# Shaping a minibinder against a putative gamma-glutamylcyclotransferase

The binder covers a mixed surface on a putative gamma-glutamylcyclotransferase from Sordariales: an exposed strand near the C-terminus, a hydrophobic patch just before it, and an acidic helix end with neighboring loops. The 70-residue minibinder lays its fourth strand along the target's strand and rests its helix across the rest of the site.

Target sequence: MPSDPRPLFIYGALCAMPLLAWTMTGEATKIDQVRPLLRRAVVHGYKRCPLYGRDYPAAVPYANSSVDGYLLTPESTSQRRKLDDFEGEAYKIVQVAVTLDDGDGQSSGNIIEADMYVWDQNIETVDRGGRWDLDIFIEDRLEDRLDLFEGMELVGGGTDD

Starting binder sequence: GYEVETEKSEDGKTVEAWVLHEGKKYRLTYTFKNNKLRMEYEAEKEEDLEEAKRIAIRLLGFAMEILGLI

The two are predicted to dock like this:
Amino acid sequence: MPSDPRPLFIYGALCAMPLLAWTMTGEATKIDQVRPLLRRAVVHGYKRCPLYGRDYPAAVPYANSSVDGYLLTPESTSQRRKLDDFEGEAYKIVQVAVTLDDGDGQSSGNIIEADMYVWDQNIETVDRGGRWDLDIFIEDRLEDRLDLFEGMELVGGGTDD
Amino acid sequence: GYEVETEKSEDGKTVEAWVLHEGKKYRLTYTFKNNKLRMEYEAEKEEDLEEAKRIAIRLLGFAMEILGLI
């Protein structure tokens, strides 16, 4: 567990705003609460790859490659923990230099140290030659994933939530 | 990681996971039935139920893979 809410670079399914909102707030419609926490960014030295048999990607070290995504600045340790819990045990967290992409025609990227989820399972699961596309995930998978999550029943052992 | 043992039911609709984490035991049950996912989380003590819930969420992706949902 992080001791303070370090910024987090996201690059995969969490970049879908309704899924990010659901993850952080429990409600997929609360996009206005999460979008202000994001700044466009790039991490060098990694590649976002598809995973065989899965609809989400993974970043792996990869020379001369980069990953576009967002720098997310959690407002609390609770928000950060929810993001970590969503990504689960398939990734390790590494510290990376994130270049902000302000997009005004100059190489104006401030560099911020942040955490990033990097694949921590069998490398044979990673499709290193493939391309994972967020728009395709949003079009083909997001609705089914949200329906599953929003309909999920949670039952605690001795106490109901 | 966690130290985790999993078992899928014979009808393929339930996955149980037994977790040992920091000396504490947790039992998690994921059931997919009638197009609904149910996540049950149990801890040895009531004070650990929030940790059980976090562990269940962290293992949800693996459970969904075992259940064929992703």
């Amino acid at each position: 567990m992080p001791s303070d809410p370090r910024p987090l670079f996201i690059y995969g399914a969490l970049c879908a705003m309704p899924l990010l909102a659901w993850t952080m707030t429990g409600e997929a419609t609360k996009i206005d609460q999460v979008r202000p926490l994001l700044r466009r960014a790039v991490v060098h030295g990694y590649k976002r790859c598809p995973l065989y048999g899965r609809d989400y990607p993974a970043a792996v070290p990869y020379a001369n490659s980069s990953v576009d995504g967002y720098l997310l600045t959690p407002e609390s340790t609770s928000q950060r923990r929810k993001l970590d819990d969503f990504e689960g045990e398939a990734y390790k967290i590494v510290q990376v230099a994130v270049t902000l992409d302000d997009g005004d025609g100059q190489s104006s990227g401030n560099i911020i140290e942040a955490d990033m989820y990097v694949w921590d399972q069998n490398i044979e699961t990673v499709d290193r030659g493939g391309r994972w596309d967020l728009d395709i995930f949003i079009e083909d998978r997001l609705e089914d994933r949200l329906d599953l999550f929003e309909g999920m029943e949670l039952v605690g052992g001795g106490t109901d939530d | 990681g966690y130290e985790v043992e999993t078992e899928k039911s014979e009808d393929g609709k339930t996955v149980e996971a037994w977790v040992l984490h920091e000396g504490k035991k947790y039992r998690l049950t994921y059931t997919f039935k009638n197009n609904k996912l149910r996540m049950e989380y149990e801890a040895e003590k009531e004070e650990d139920l929030e940790e059980a819930k976090r562990i269940a969420i962290r293992l949800l992706g693996f459970a969904m893979e075992i259940l064929g949902l992703i």

Every structure here is predicted, and every binding outcome is inferred from those predictions rather than measured. Each design makes one or more swaps in the running best, initially the starting binder, and is compared with it.

## The binder helix and its tail

Design 1 combines E40Y, E50R, R58M and F62Y, and the result is a large predicted loss. The binder can no longer be placed reliably, so there are no new contacts to read. Of the replaced residues, R58 is the most engaged, forming salt bridges with target D85 and E89. Uncharged methionine cannot make these, which may contribute, but the loss belongs to the whole set.

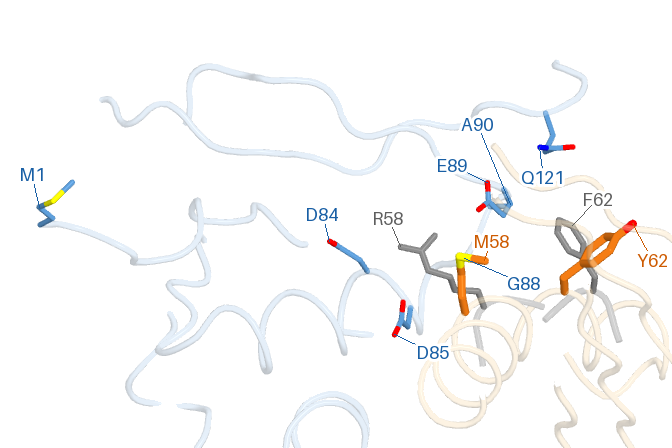
Binder swaps R58M and F62Y near target D85, E89 and Q121, with old side chains in gray, new ones in orange and target residues in blue. Throughout, dashed lines are the polar contacts of just the one model drawn; the text follows the consensus of the predictions, so the two can differ.

Design 2 makes G61K in the helix and is expected to enhance affinity greatly. Glycine has no side chain and makes no lasting contact. Lysine packs against target Y56 and forms a salt bridge with target E87, while binder L60 gives up its contact with target F149. Lysine probably suits the spot because its hydrocarbon stem can lie along an aromatic ring while its charged tip meets an acid. G61K is carried forward.

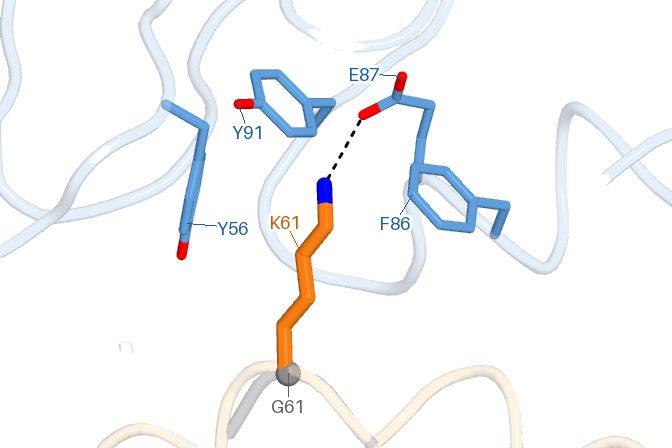
Binder swap G61K with target Y56, F86, E87 and Y91.

Design 3 changes the binder's C-terminal residue with I70T, for a large predicted gain. Isoleucine rests against target Y56 and R145, whereas threonine sits against target G53 and R54 and hydrogen bonds to the G53 backbone. Binder K61 also gains a hydrogen bond to the backbone of target F86 and packing against target Y91. A small polar residue may fasten the tail to this loop and help seat the helix. I70T joins G61K in the running best.

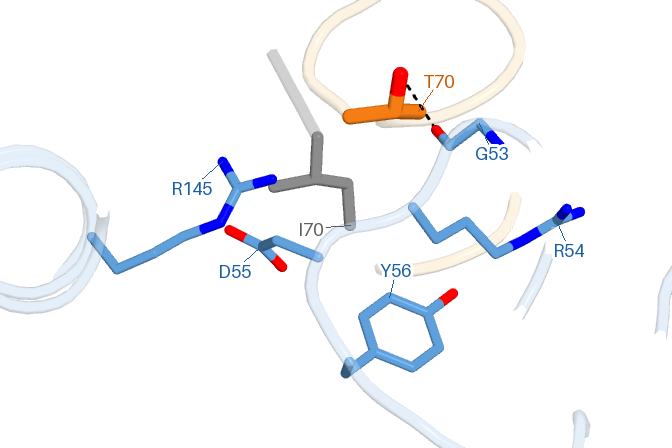
Binder swap I70T with target G53, R54, Y56 and R145.

Design 4 shortens an acid on the helix with E65D, leaving predicted affinity about the same. Glutamate both packs against target R54 and forms a salt bridge with it. Aspartate keeps only the bridge, so the packing appears dispensable. The running best keeps E65.

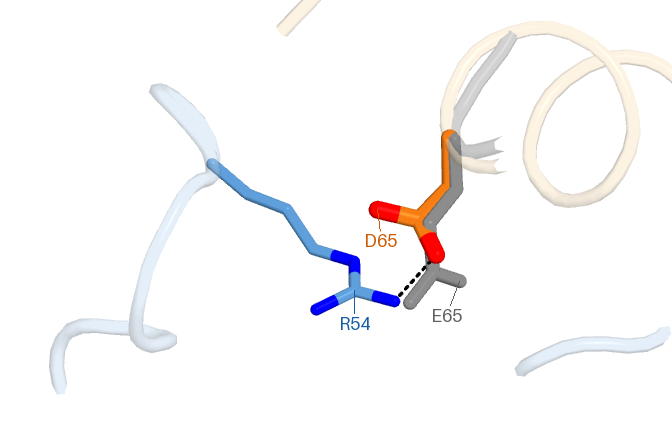
Binder swap E65D beside target R54.

Design 5, L60A, is expected to reduce affinity sharply. Leucine reaches from the helix to target M152, and alanine is too short to hold any contact. Binder K61 also loses its packing against target Y91, as does binder T70 against target G53. Hydrophobic bulk here may help position the whole helix, so L60 stays.

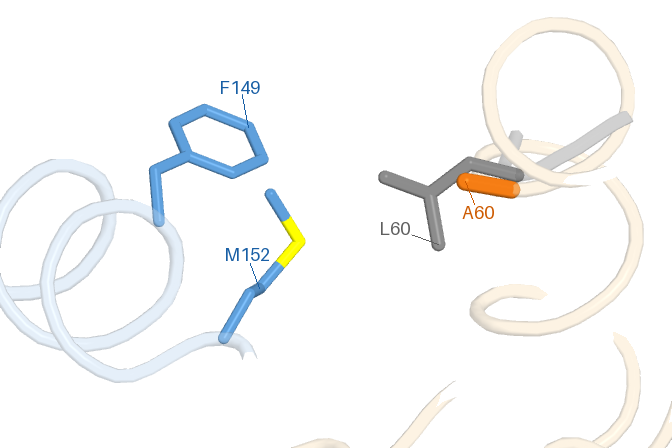
Binder swap L60A with target F149 and M152.

Design 6 makes F62Y alone and gives a predicted loss. In the running best, this helix phenylalanine lies against target E89, A90 and Q121. Tyrosine holds none of those contacts, and neighboring binder K61 loses its hydrogen bond to target F86 and its packing against target Y91. The added hydroxyl may lack room or a suitable partner, and the swap is dropped.

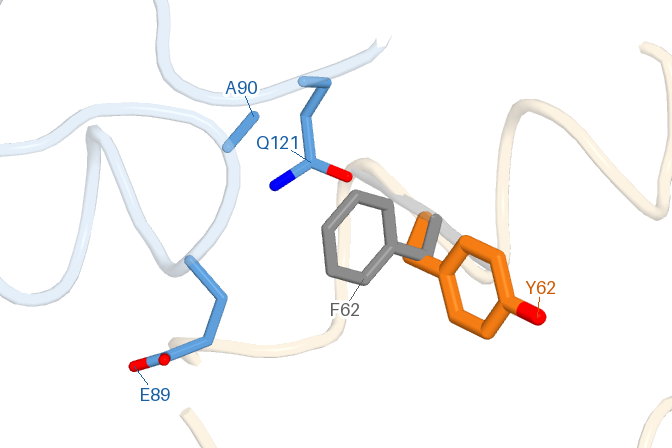
Binder swap F62Y with target E89, A90 and Q121.

Design 7 places E50D early in the helix, with no real change in predicted affinity. Neither acid makes a lasting target contact, which probably explains why length matters little. Binder M64 picks up packing against target L148 without evident benefit, and the running best stands.

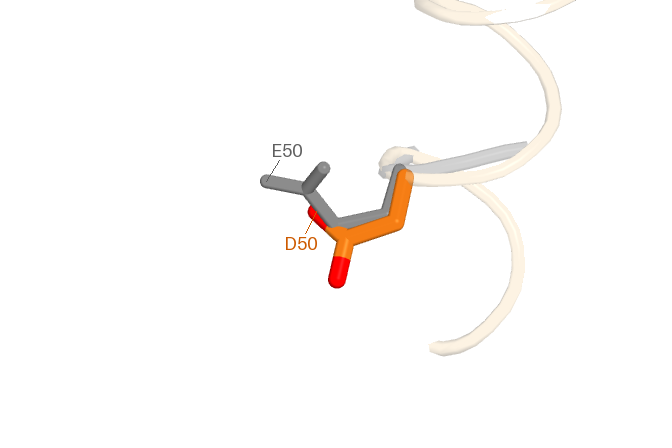
Binder swap E50D, with no target residue near enough to be drawn.

Design 8 introduces R58Q, which is expected to reduce affinity. Arginine extends from the helix across target D85, G88 and E89, forming salt bridges with both acids. Glutamine hydrogen bonds to D85 and keeps the backbone bond to E89, but the bridges are gone. New packing by binder L60 and M64 does not make up the difference, suggesting that this acidic patch favors a positive charge. R58 is retained.

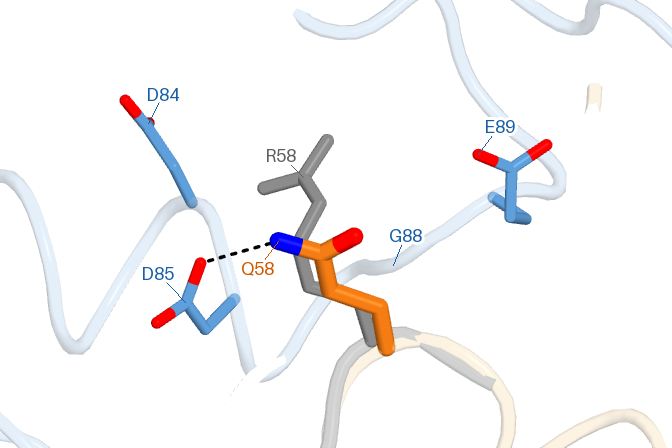
Binder swap R58Q with target D84, D85, G88 and E89.

Design 9 carries E65T, and predicted affinity holds level. Threonine only grazes target R54 and Y56, giving up both the packing and the salt bridge with R54. Compared with binder position 58, this shows that a modelled salt bridge can be expendable at one site and apparently valuable at another. The swap is not kept.

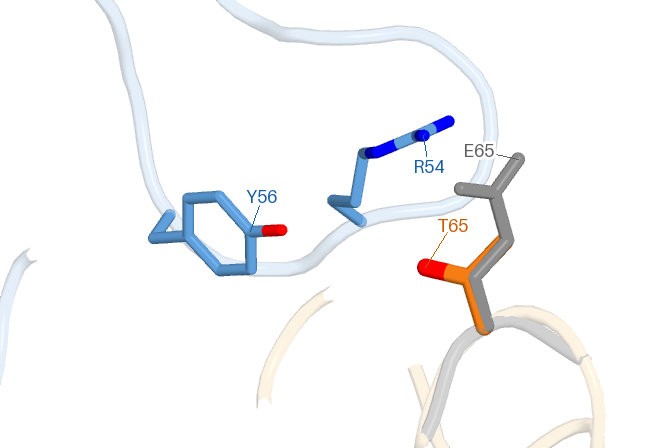
Binder swap E65T with target R54 and Y56.

## The hydrophobic patch and the helix flanks

Design 10 brings together F32L, N35G, L37I and L49I, with no appreciable predicted gain or loss. On the third strand, leucine loses the contact that F32 makes with target L148. On the fourth, I37 picks up L148 while keeping its packing against target M152 and its backbone bond to target E153. Binder G35, in a loop, just brushes L148, and I49 in the helix meets target G157 as leucine does. The changes may offset one another, and none is adopted.

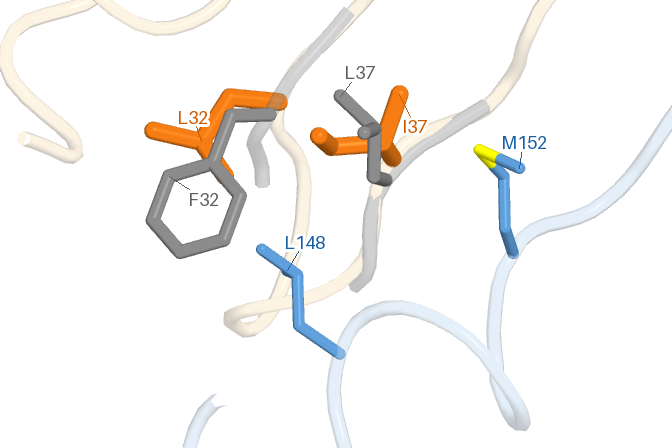
Binder swaps L37I and F32L with target L148 and M152.

Design 11 removes a charge with E65Q and is predicted to bind about as well as the running best. Glutamine still packs against target R54 but makes no salt bridge. Since aspartate, threonine and glutamine all fare alike, neither interaction seems essential. E65 remains.

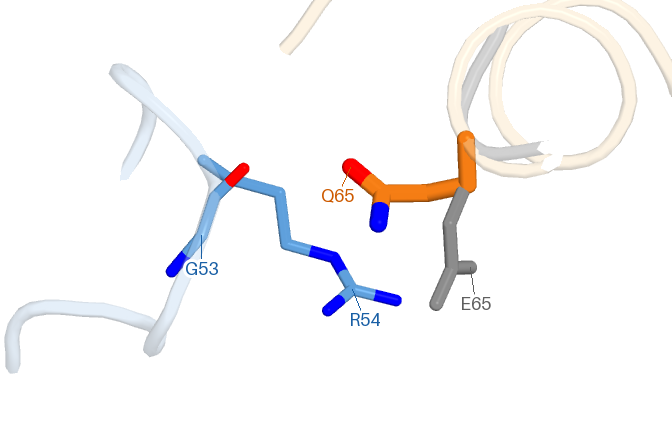
Binder swap E65Q with target G53 and R54.

Design 12 puts I57K into the helix, and expected affinity hardly moves. Isoleucine packs against target D85, while lysine only skims target D85 and L154. No salt bridge forms, a reminder that placing a positive charge near an acid does not ensure that they pair. The running best is unchanged.

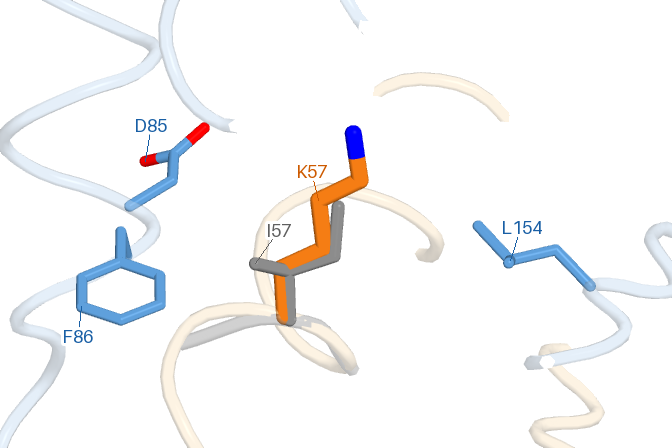
Binder swap I57K with target D85, F86 and L154.

## The paired strands

Design 13 makes E42S on the fourth strand, a neutral swap for predicted affinity. Glutamate lies against target G157 and G158, which the shorter serine scarcely reaches. Glycines offer no side chain for an acid to pair with, so this contact is probably worth little. The swap is set aside.

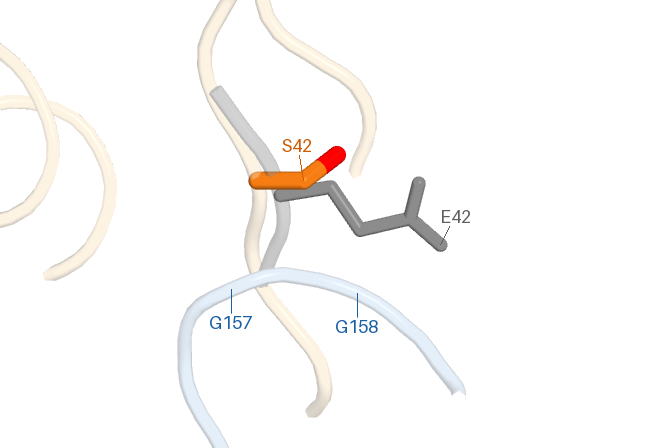
Binder swap E42S with target G157 and G158.

Design 14, E40V on the same strand, leaves predicted affinity essentially where it is. Both side chains make only glancing contact with target V155. Valine generally suits strands, but it adds no packing here, and binder R38 loses its own contact with V155. E40 stays.

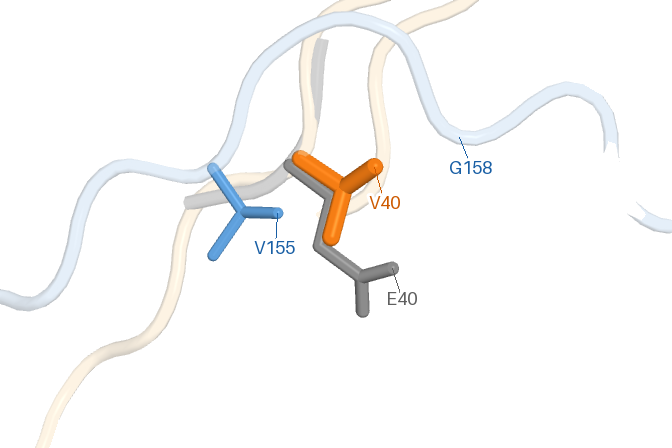
Binder swap E40V with target V155 and G158.

Design 15 introduces R38N, with little effect on expected affinity. Arginine packs against target E153 and V155 and forms a salt bridge with E153, whereas asparagine holds no contact. The binder also shifts: L37 and M39 lose their backbone bonds to target E153, L37 bonds instead to the backbone of target L148, and K36 pairs with target E150. This alternative arrangement may compensate, so the tie does not show that R38 is idle. It remains in the running best.

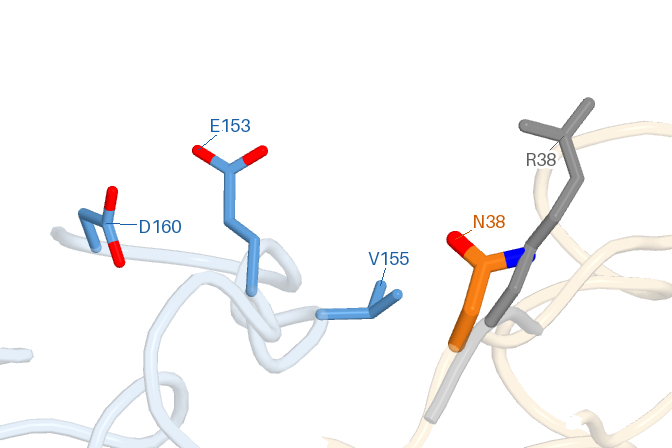
Binder swap R38N with target E153, V155 and D160.

Design 16 combines G1H, M39I, E46K and K53L for a predicted gain. On the strand, I39 preserves the backbone bonds to target E153 and V155 and the packing against target L154. In the helix, L53 meets L154 as lysine does. Binder H1, like glycine, only brushes target E89, and position 46 has no lasting contact before or after.

The contacts do not explain the improvement, and binder L60 even loses its packing against target M152. A strand-favoring isoleucine and an uncharged leucine may make better surroundings for hydrophobic L154, but no swap can be credited alone. All four are carried forward.

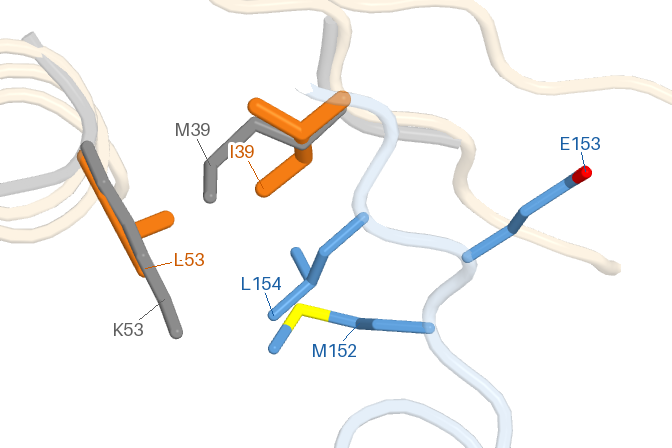
Binder swaps M39I and K53L with target M152, E153 and L154.

Design 17 enlarges a strand aromatic with Y41W and is expected to reduce affinity. Tyrosine covers target L154, V155 and G156, with backbone bonds to target V155 and G157. Tryptophan extends the packing to G157, but its backbone bonds to target G158 instead. Binder A43 gains backbone bonds farther along the target, and binder L53 parts from L154. The larger ring seems to push the strands into a less favorable alignment, so Y41 is kept.

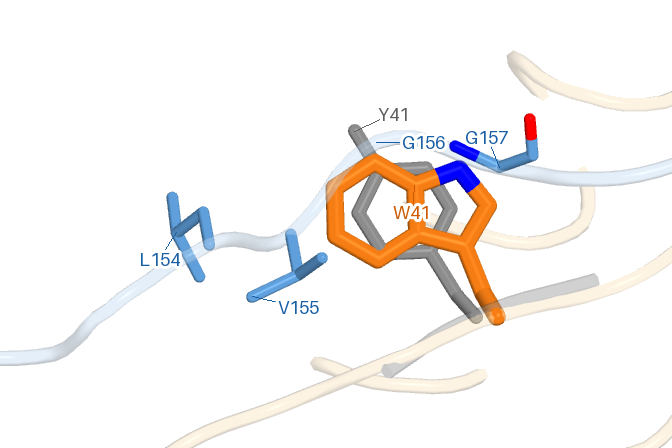
Binder swap Y41W with target L154, V155, G156 and G157.

## Across strand and helix

Design 18 makes R38H, L53K, L59F and K61H, which together give a predicted loss. Binder H38 trades the salt bridge to target E153 for a hydrogen bond. H61 still meets target Y56 and F86 but lacks lysine's bridge to target E87 and its packing against target Y91. Binder K53 and F59 keep their positions' contacts with target L154 and E89, respectively. Histidine is shorter than arginine or lysine and mostly neutral, so lost charge pairing is a plausible cause, though it is not isolated. The set is discarded.

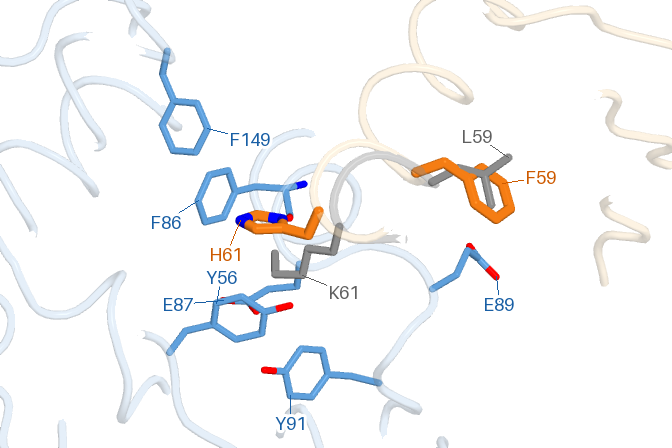
Binder swaps K61H and L59F with target Y56, F86, E87, E89 and Y91.

Design 19 combines L37Y, E44G, R58Q and E65P and is expected to reduce affinity severely. No reliable binding arrangement emerges, leaving only the old contacts to reason from. Binder L37 sits against target M152, where tyrosine may be too bulky, while E44 lies in a loop without lasting target contact. R58Q gives a predicted loss alone, in an earlier running best. Position 65, facing target R54, accepts several side chains, but proline lacks a backbone NH and may disrupt the helix. The causes cannot be separated, and none of the swaps is kept.

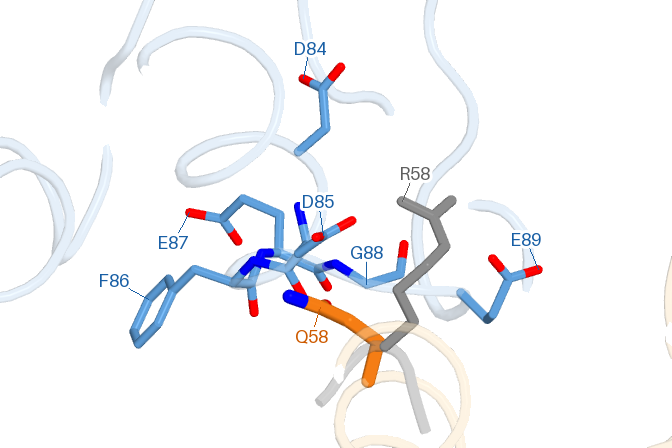
Binder swap R58Q, with the variant laid onto the earlier design's pose, near target D84, D85, G88 and E89.

## The whole interface

The overall best is design 16, which carries G1H, M39I, E46K, K53L, G61K and I70T. It shows a large predicted gain over the starting binder, and its interface is modelled with confidence.

Final binder sequence: HYEVETEKSEDGKTVEAWVLHEGKKYRLTYTFKNNKLRIEYEAEKKEDLEEALRIAIRLLKFAMEILGLT

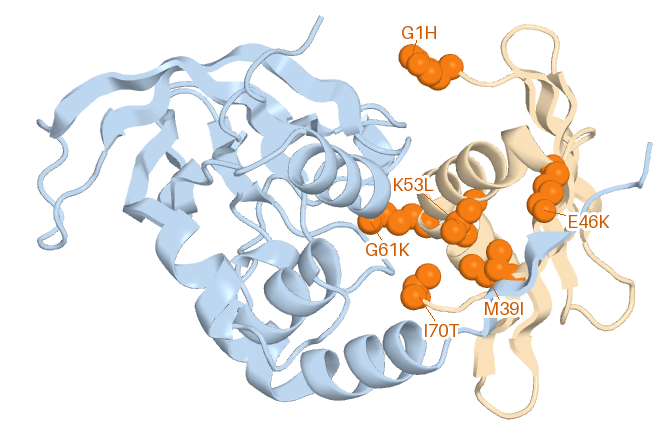
The final complex, with the target in pale blue, the binder in pale orange and side chains that differ from the start as orange spheres.

On the binder helix, the predictions favor long, positive side chains that reach the target's acids: lysine at 61, between target Y56, E87 and Y91, and arginine at 58, spanning target D85 and E89. Beside them they favor leucine's bulk at 60 and phenylalanine's unsubstituted ring at 62. At binder position 70 they prefer a small polar threonine that can hydrogen bond to the backbone of target G53.

Along the strand, they favor backbone pairing of binder residues 37, 39 and 41 with target E153, V155 and G157. Tyrosine is preferred to tryptophan at 41, and hydrophobic I39 and L53 sit against target L154, although those two are supported only as part of a group.

Binder positions 40, 42, 50, 57 and 65 tolerate the single swaps tried without predicted benefit. The predictions argue against shrinking L60, neutralizing R58, adding a hydroxyl to F62 or enlarging Y41 and, less directly, against histidine at 61 or proline within the helix.